Nanobody variants against ribosomal protein uS17

The starting design is a 125-residue nanobody modelled against the strands and N-terminal loop of uS17, a protein of the bacterial small ribosomal subunit. All structures and binding effects here are predicted by computation, and none is measured.

Target sequence: MPKKRLVGVVVSDKMDKTVTVKVERLVKHAKFGKYVKRTKKFYAHDENNACRVGDVVEIEESRPLSKLKRWVVVNILERSKLSETPEIEETIDIEGGSEQ

Starting design: QVQLQESGGGLVQAGGSLRLSCTTSGFTGPIRTLSWFRQAPGEEREFVGAILVSYGVTYYADSVKGRFTISRDNAKNTFYLQMNSLKTEDTAVYYCAANVLYEILSSEEEDYDYWGQGTQVTVSS

Predicted complex (target, then binder):
Amino acid sequence: MPKKRLVGVVVSDKMDKTVTVKVERLVKHAKFGKYVKRTKKFYAHDENNACRVGDVVEIEESRPLSKLKRWVVVNILERSKLSETPEIEETIDIEGGSEQ
Amino acid sequence: QVQLQESGGGLVQAGGSLRLSCTTSGFTGPIRTLSWFRQAPGEEREFVGAILVSYGVTYYADSVKGRFTISRDNAKNTFYLQMNSLKTEDTAVYYCAANVLYEILSSEEEDYDYWGQGTQVTVSS
């Protein structure tokens, strides 16, 4: 049975077998009806430590692997040309705590 | 005005092939995911497959995997569902649906904001 898959950018690969993936989406502003960008971070399992910061990855929903880890990296769609550049995460909007 | 419009449905013999088209118009930004769903009489609408438009990555329900293929034309305003080795259980109204907000492959109807009106596919034995 198919599960949900999301596409995002790896913003941290500091932990063993776990990466942080930033997913951006447009949401409609309730008051004015225009779309604004929101981001959310997901912890995803990377069994082989194959992901690097800046990689575009596909993550698939799974049963919880830990308290925060409910996703698995299933594909690397684009390898970062700037995988040595950690500043990618500094552009995250701070509009919501746990959603960033 | 945003529109999705299916075409290419019809009657086909079991074992045959048919290609559906989904023509898109009026979108002010890129379509992120284009999906196909189908609904047989008296049944709930079910997921067939989807494509992540920017990456060309496809995802199919198990019941159609290996027989159906999603693609797009180079003008990027038409998507196709190529259906091969058709079976009578493939008889349904086929819908295309789009998500324009983020990159998601989902089998849930609620994750798609724009829907076509559907095209009938009938597979006879």

Numbering runs sequentially along each chain, not by an antibody scheme. In the binder's CDR3, L101, E103 and L105 form backbone-to-backbone hydrogen bonds with target L26, V7 and R5, respectively. Between them, binder Y102 and I104 lean on target L6, while binder D111 forms a salt bridge with target K4. From CDR2, Y55 covers a mostly hydrophobic patch around target V7, and Y59 joins framework F47 against target P2. This is the first working design, meaning the best so far, from which each candidate is made and against which it is judged.

1. The mutation is L to V at position 101. Besides its backbone bond, this CDR3 leucine rests against target L26 and Y35. For the valine variant, we'd expect binding to be weaker than the working design's, so leucine stays. No reliable pose emerges. Valine branches right beside the backbone, which may disturb the pairing with target L26.

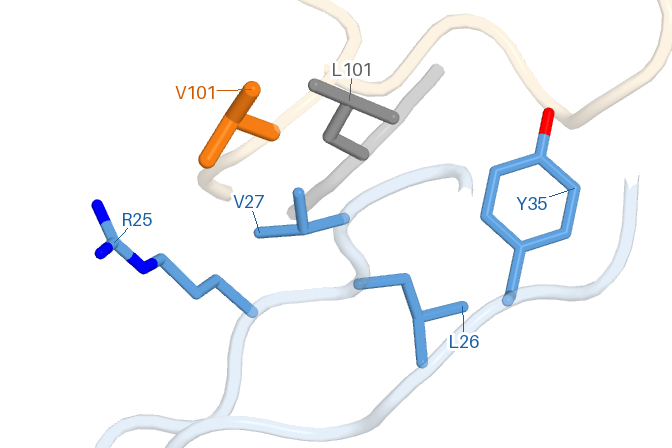
L to V at position 101, with the old side chain gray, the new one orange, and target R25, L26, V27 and Y35 blue. Each close-up shows one of several predicted models, with close polar atoms joined by dashes; only those that persist from model to model count as bonds in the text.

2. This candidate combines L to I at position 52 with L to I at position 101. The first leucine, in CDR2, only grazes target V7, and the second contacts target L26 and Y35. Predicted outcome: likely a looser binder, and neither mutation is kept. Its placement is uncertain. Isoleucine shares valine's branching, but position 52 could also be responsible.

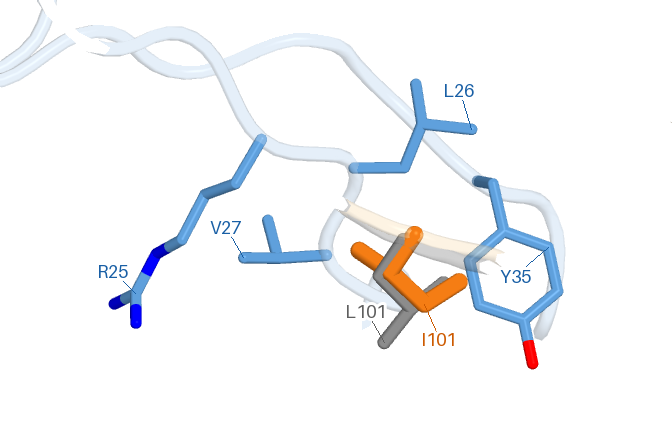
L to I at position 101, laid onto the earlier design's pose, with target R25, L26, V27 and Y35.

3. The mutation is Y to I at position 55, where the CDR2 tyrosine spans target V7, V56, L77 and E78. With isoleucine built in, the target is predicted to find the binder a looser partner, so tyrosine stays. The new contacts are unresolved, but a shorter side chain plausibly cannot cover so broad a patch.

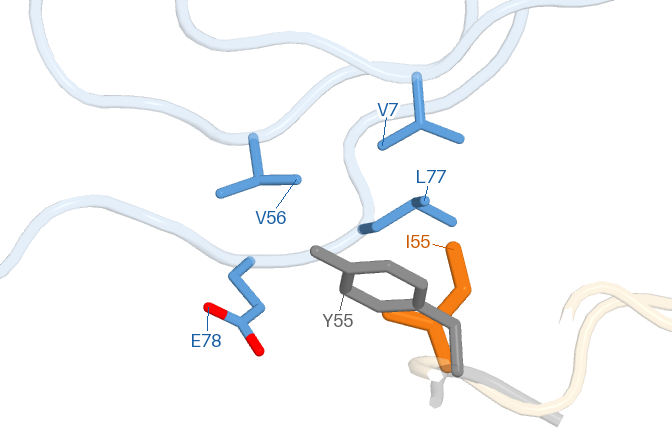
Y to I at position 55, laid onto the earlier design's pose, with target V7, V56, L77 and E78.

4. L to A at position 101 comes with Y to K at position 102. The leucine touches target L26 and Y35, and its CDR3 neighbour touches target L6 and R25. For this pair, computed affinity declines, and both are dropped. There is no dependable pose. Lysine might be repelled by target R25, though the two effects cannot be separated.

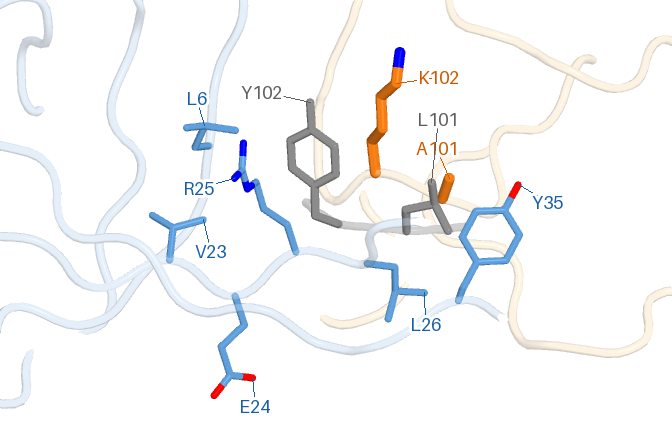
L to A at position 101 and Y to K at position 102, with target L6, V23, E24, R25, L26 and Y35.

5. The mutation is L to Q at position 52, whose leucine makes only glancing contact with target V7. We'd expect this variant to bind more weakly than the working design, which keeps its leucine. The model cannot place it with confidence. So faint a contact hardly explains the loss, and the leucine may instead help support the binder's own loops.

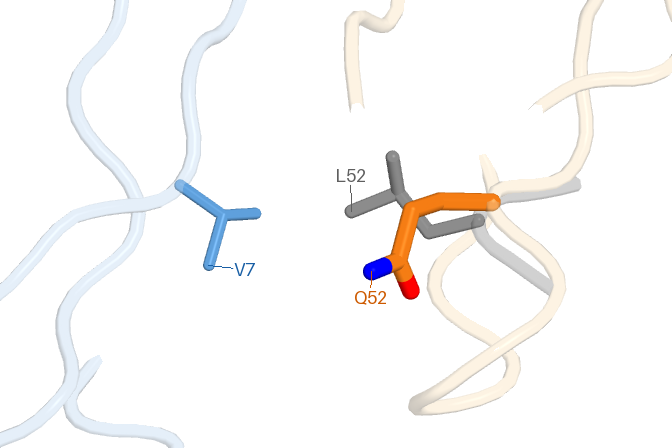
L to Q at position 52, with target V7.

6. The mutation is I to E at position 104, a CDR3 residue lying against target L6. Predicted outcome: binding likely looser than the working design's, so isoleucine remains. No clear pose is available, but a carboxylate is costly to strip of water and would probably make a poor neighbour for leucine.

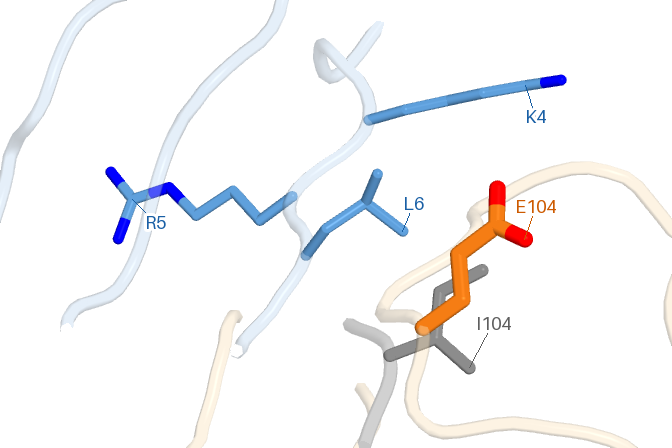
I to E at position 104, with target K4, R5 and L6.

7. Y to F at position 55 removes only the hydroxyl from the side chain covering target V7, V56, L77 and E78. With this mutation, the target is expected to have a looser partner, and tyrosine is retained. The pose is uncertain. The hydroxyl appears to matter, perhaps by suiting the polar edge near target E78, although the working design shows no hydrogen bond from it to the target.

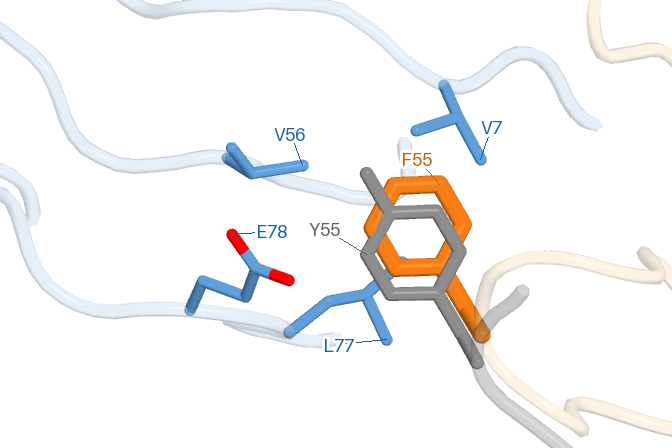
Y to F at position 55, with target V7, V56, L77 and E78.

8. L to G at position 101 removes the side chain that meets target L26 and Y35. For the glycine variant, predicted affinity holds about steady, and the working design keeps leucine. Glycine loses the side-chain contacts but preserves the backbone hydrogen bond with target L26. This suggests that the backbone does the main work here, and that valine's difficulty is its shape more than its smaller size.

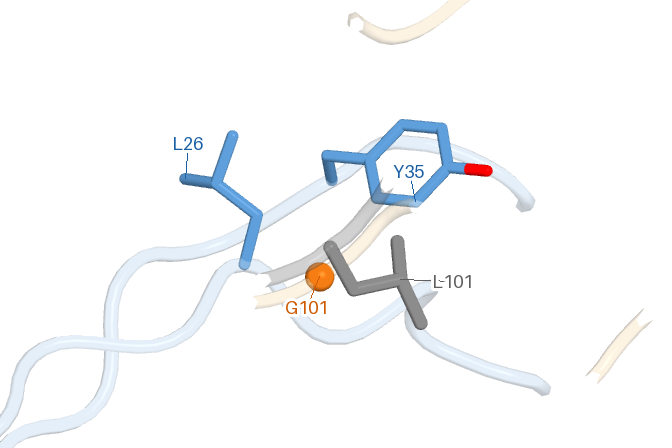
L to G at position 101, with target L26 and Y35.

9. This candidate pairs Y to D at position 59 with E to W at position 108. The CDR2 tyrosine contacts target P2 and R5 and hydrogen-bonds to the backbone of target K3, while the CDR3 glutamate just brushes target K4. Predicted outcome: likely looser binding, so neither is carried forward. No trustworthy pose results. Losing the ring or losing a negative charge near the lysine could each contribute.

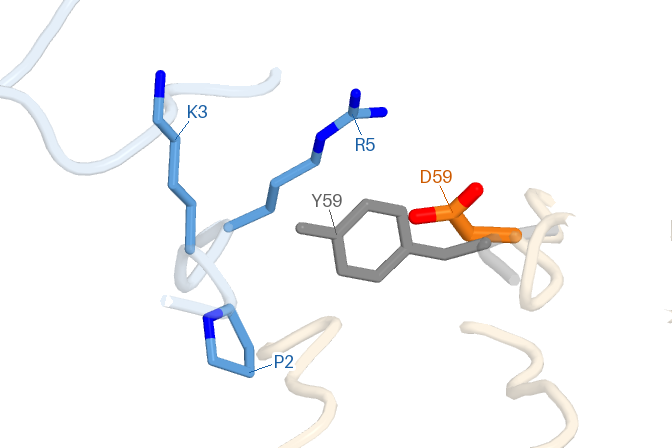
Y to D at position 59, with target P2, K3 and R5.

10. I to Y at position 104 replaces the compact side chain beside target L6 with an aromatic ring. If it is introduced, the target is predicted to find a looser partner, so isoleucine stays. The contacts cannot be read reliably. The ring may be too bulky for a site flanked by backbone-bonded residues.

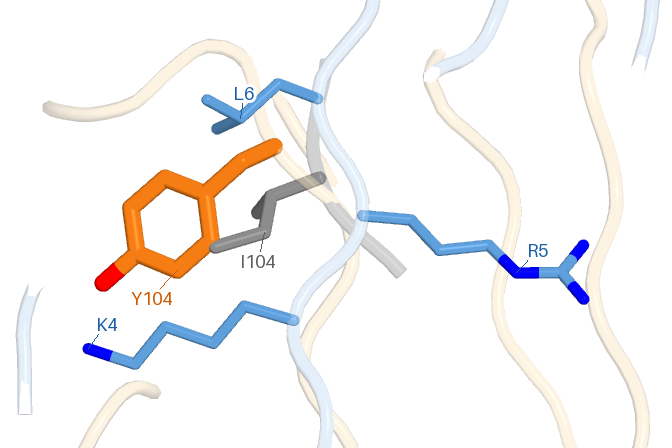
I to Y at position 104, with target K4, R5 and L6.

11. Y to W at position 55 accompanies L to W at position 105. The tyrosine covers target V7, V56, L77 and E78, and the CDR3 leucine lies along target R5, bonded backbone to backbone. For the double variant, modelled affinity declines, and neither mutation is kept. It has no settled pose. Either large ring might crowd the interface.

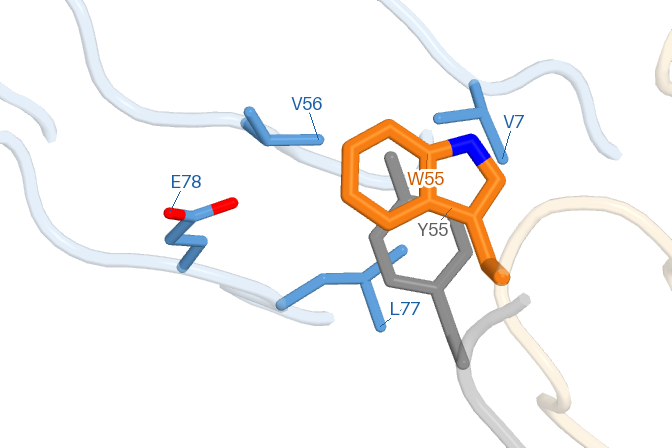
Y to W at position 55, with target V7, V56, L77 and E78.

12. The mutation is Y to I at position 102, where tyrosine touches target L6 and R25. For this variant, we'd expect stronger binding, and it becomes the working design. Isoleucine keeps both partners and adds target V23. Elsewhere, binder E108 gains contact with target K4, while binder Y59 loses contact with target R5. A compact aliphatic group probably fits better among the leucine, the valine and the arginine's hydrocarbon stem.

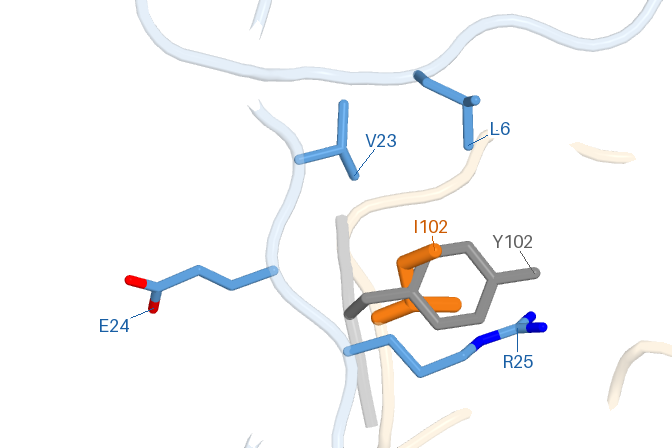
Y to I at position 102, with target L6, V23, E24 and R25.

13. T to V at position 33 swaps a hydroxyl for a methyl on a CDR1 residue with no persistent target contact. Predicted outcome: likely a tighter binder, and V33 joins I102 in the working design. Valine makes no lasting contact either, and binder E108 ceases to rest against target K4. The contacts do not explain the gain, which may arise within the nanobody itself.

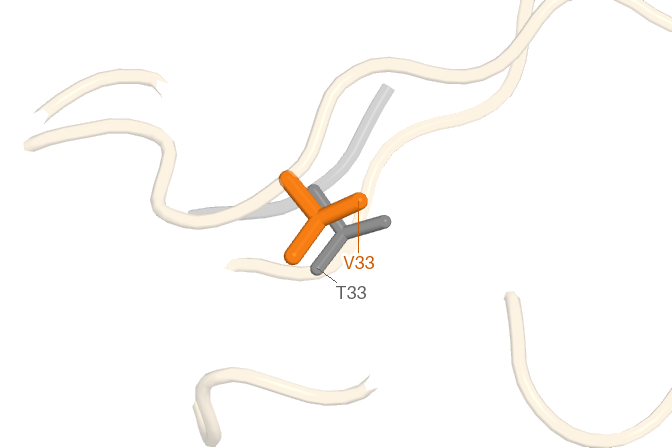
T to V at position 33, with no target residue near enough to be drawn.

14. The mutation is Y to W at position 59. In the current working design, this tyrosine hydrogen-bonds to target E58. With tryptophan in place, the target is predicted to find a far looser partner, so tyrosine stays. The new ring lies against target P2, K3 and R5 without that bond, and binder Y55 loses touch with target E78. The added surface apparently cannot repay those losses.

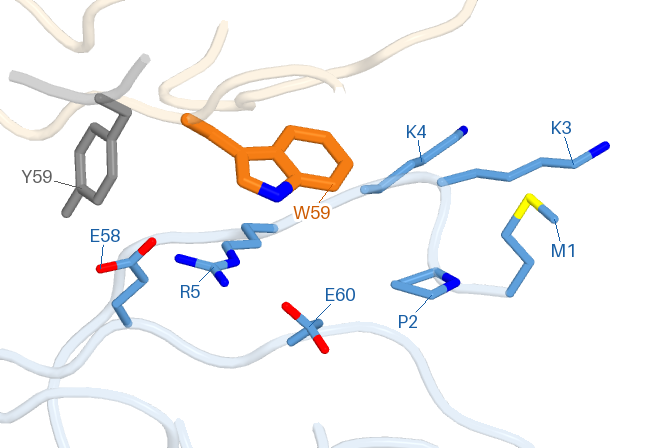
Y to W at position 59, with target M1, P2, K3, K4, R5, E58 and E60.

15. Y to K at position 55 puts a flexible, charged side chain where the ring meets target V7, V56, L77 and E78. For the lysine variant, computed affinity declines sharply, and it is set aside. No credible pose is found. A charge probably suits this largely nonpolar patch poorly, despite the nearby glutamate.

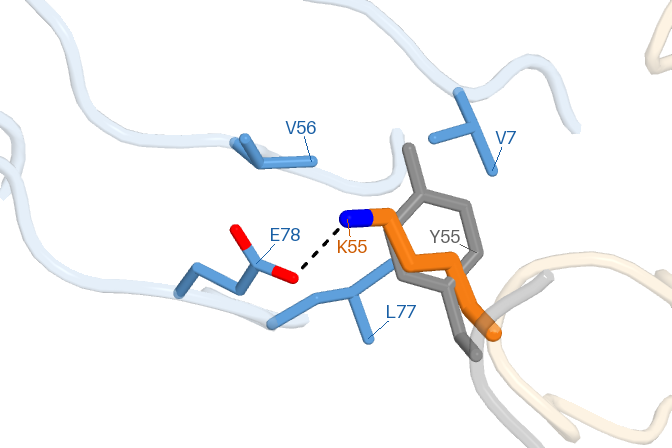
Y to K at position 55, with target V7, V56, L77 and E78.

16. This candidate combines G to L at position 29, in CDR1, with S to K at position 54, in CDR2. Neither original residue contacts the target consistently. We'd expect binding to be stronger than the working design's, and both mutations are kept. Binder L29 reaches target L26 and Y35, whereas binder K54 finds no regular partner. The new hydrophobic contact is a plausible cause, but neither mutation is tested alone.

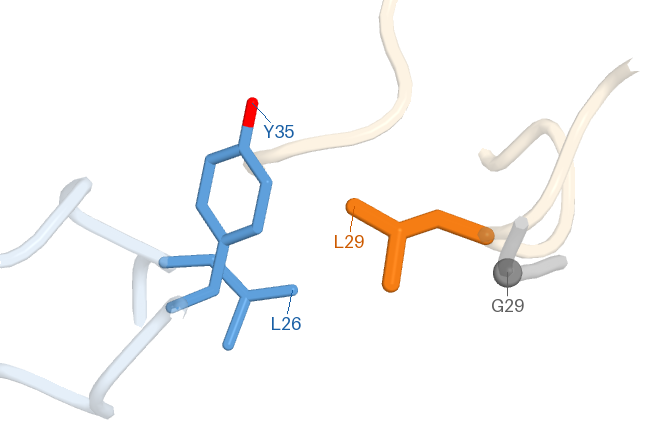
G to L at position 29, with target L26 and Y35.

The best design overall is candidate 16, which carries G to L at position 29, T to V at position 33, S to K at position 54 and Y to I at position 102. It is predicted to bind far better than the starting design, with moderate confidence in the modelled interface.

Final design: QVQLQESGGGLVQAGGSLRLSCTTSGFTLPIRVLSWFRQAPGEEREFVGAILVKYGVTYYADSVKGRFTISRDNAKNTFYLQMNSLKTEDTAVYYCAANVLIEILSSEEEDYDYWGQGTQVTVSS

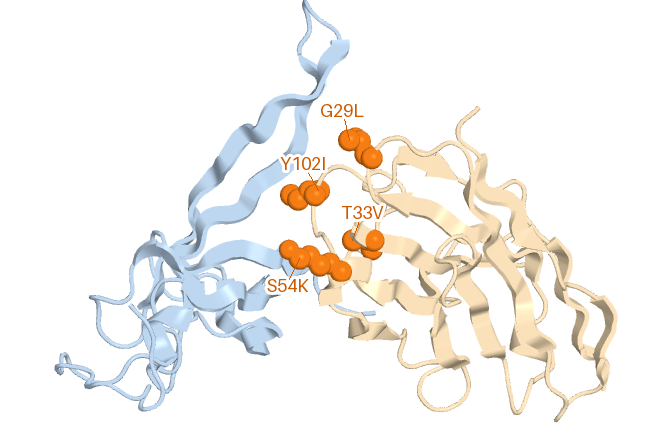
The whole final complex, with the target pale blue, the binder pale orange and the side chains that differ from the start as orange spheres.

Against this target, the predictions favor a CDR3 whose backbone at positions 101, 103 and 105 pairs with target L26, V7 and R5. Position 101 accepts leucine or glycine, while branching next to the backbone looks unfavorable there. The intervening positions do best with compact hydrophobic side chains: isoleucine at 102 against target V23 and R25, and isoleucine at 104 against target K4 and L6. Glutamate and tyrosine are both disfavored at 104.

In CDR2, the predictions favor tyrosine at 55 over target V7, V56, L77 and E78, where even phenylalanine falls short and lysine costs heavily. They also favor tyrosine over tryptophan at 59, where it hydrogen-bonds to target E58, and leucine over glutamine at 52, beside target V7.

Around this core, the final model places binder L29 against target L26 and Y35, and the acidic binder residues E108 and D111 in salt bridges with target K4, though their separate contributions are untested. Valine at 33 is favored without a steady target contact. Overall, the predictions favor keeping the backbone pairing and the CDR2 tyrosines, fitting aliphatic groups to the target's nonpolar surfaces, and avoiding charges or oversized rings at those sites.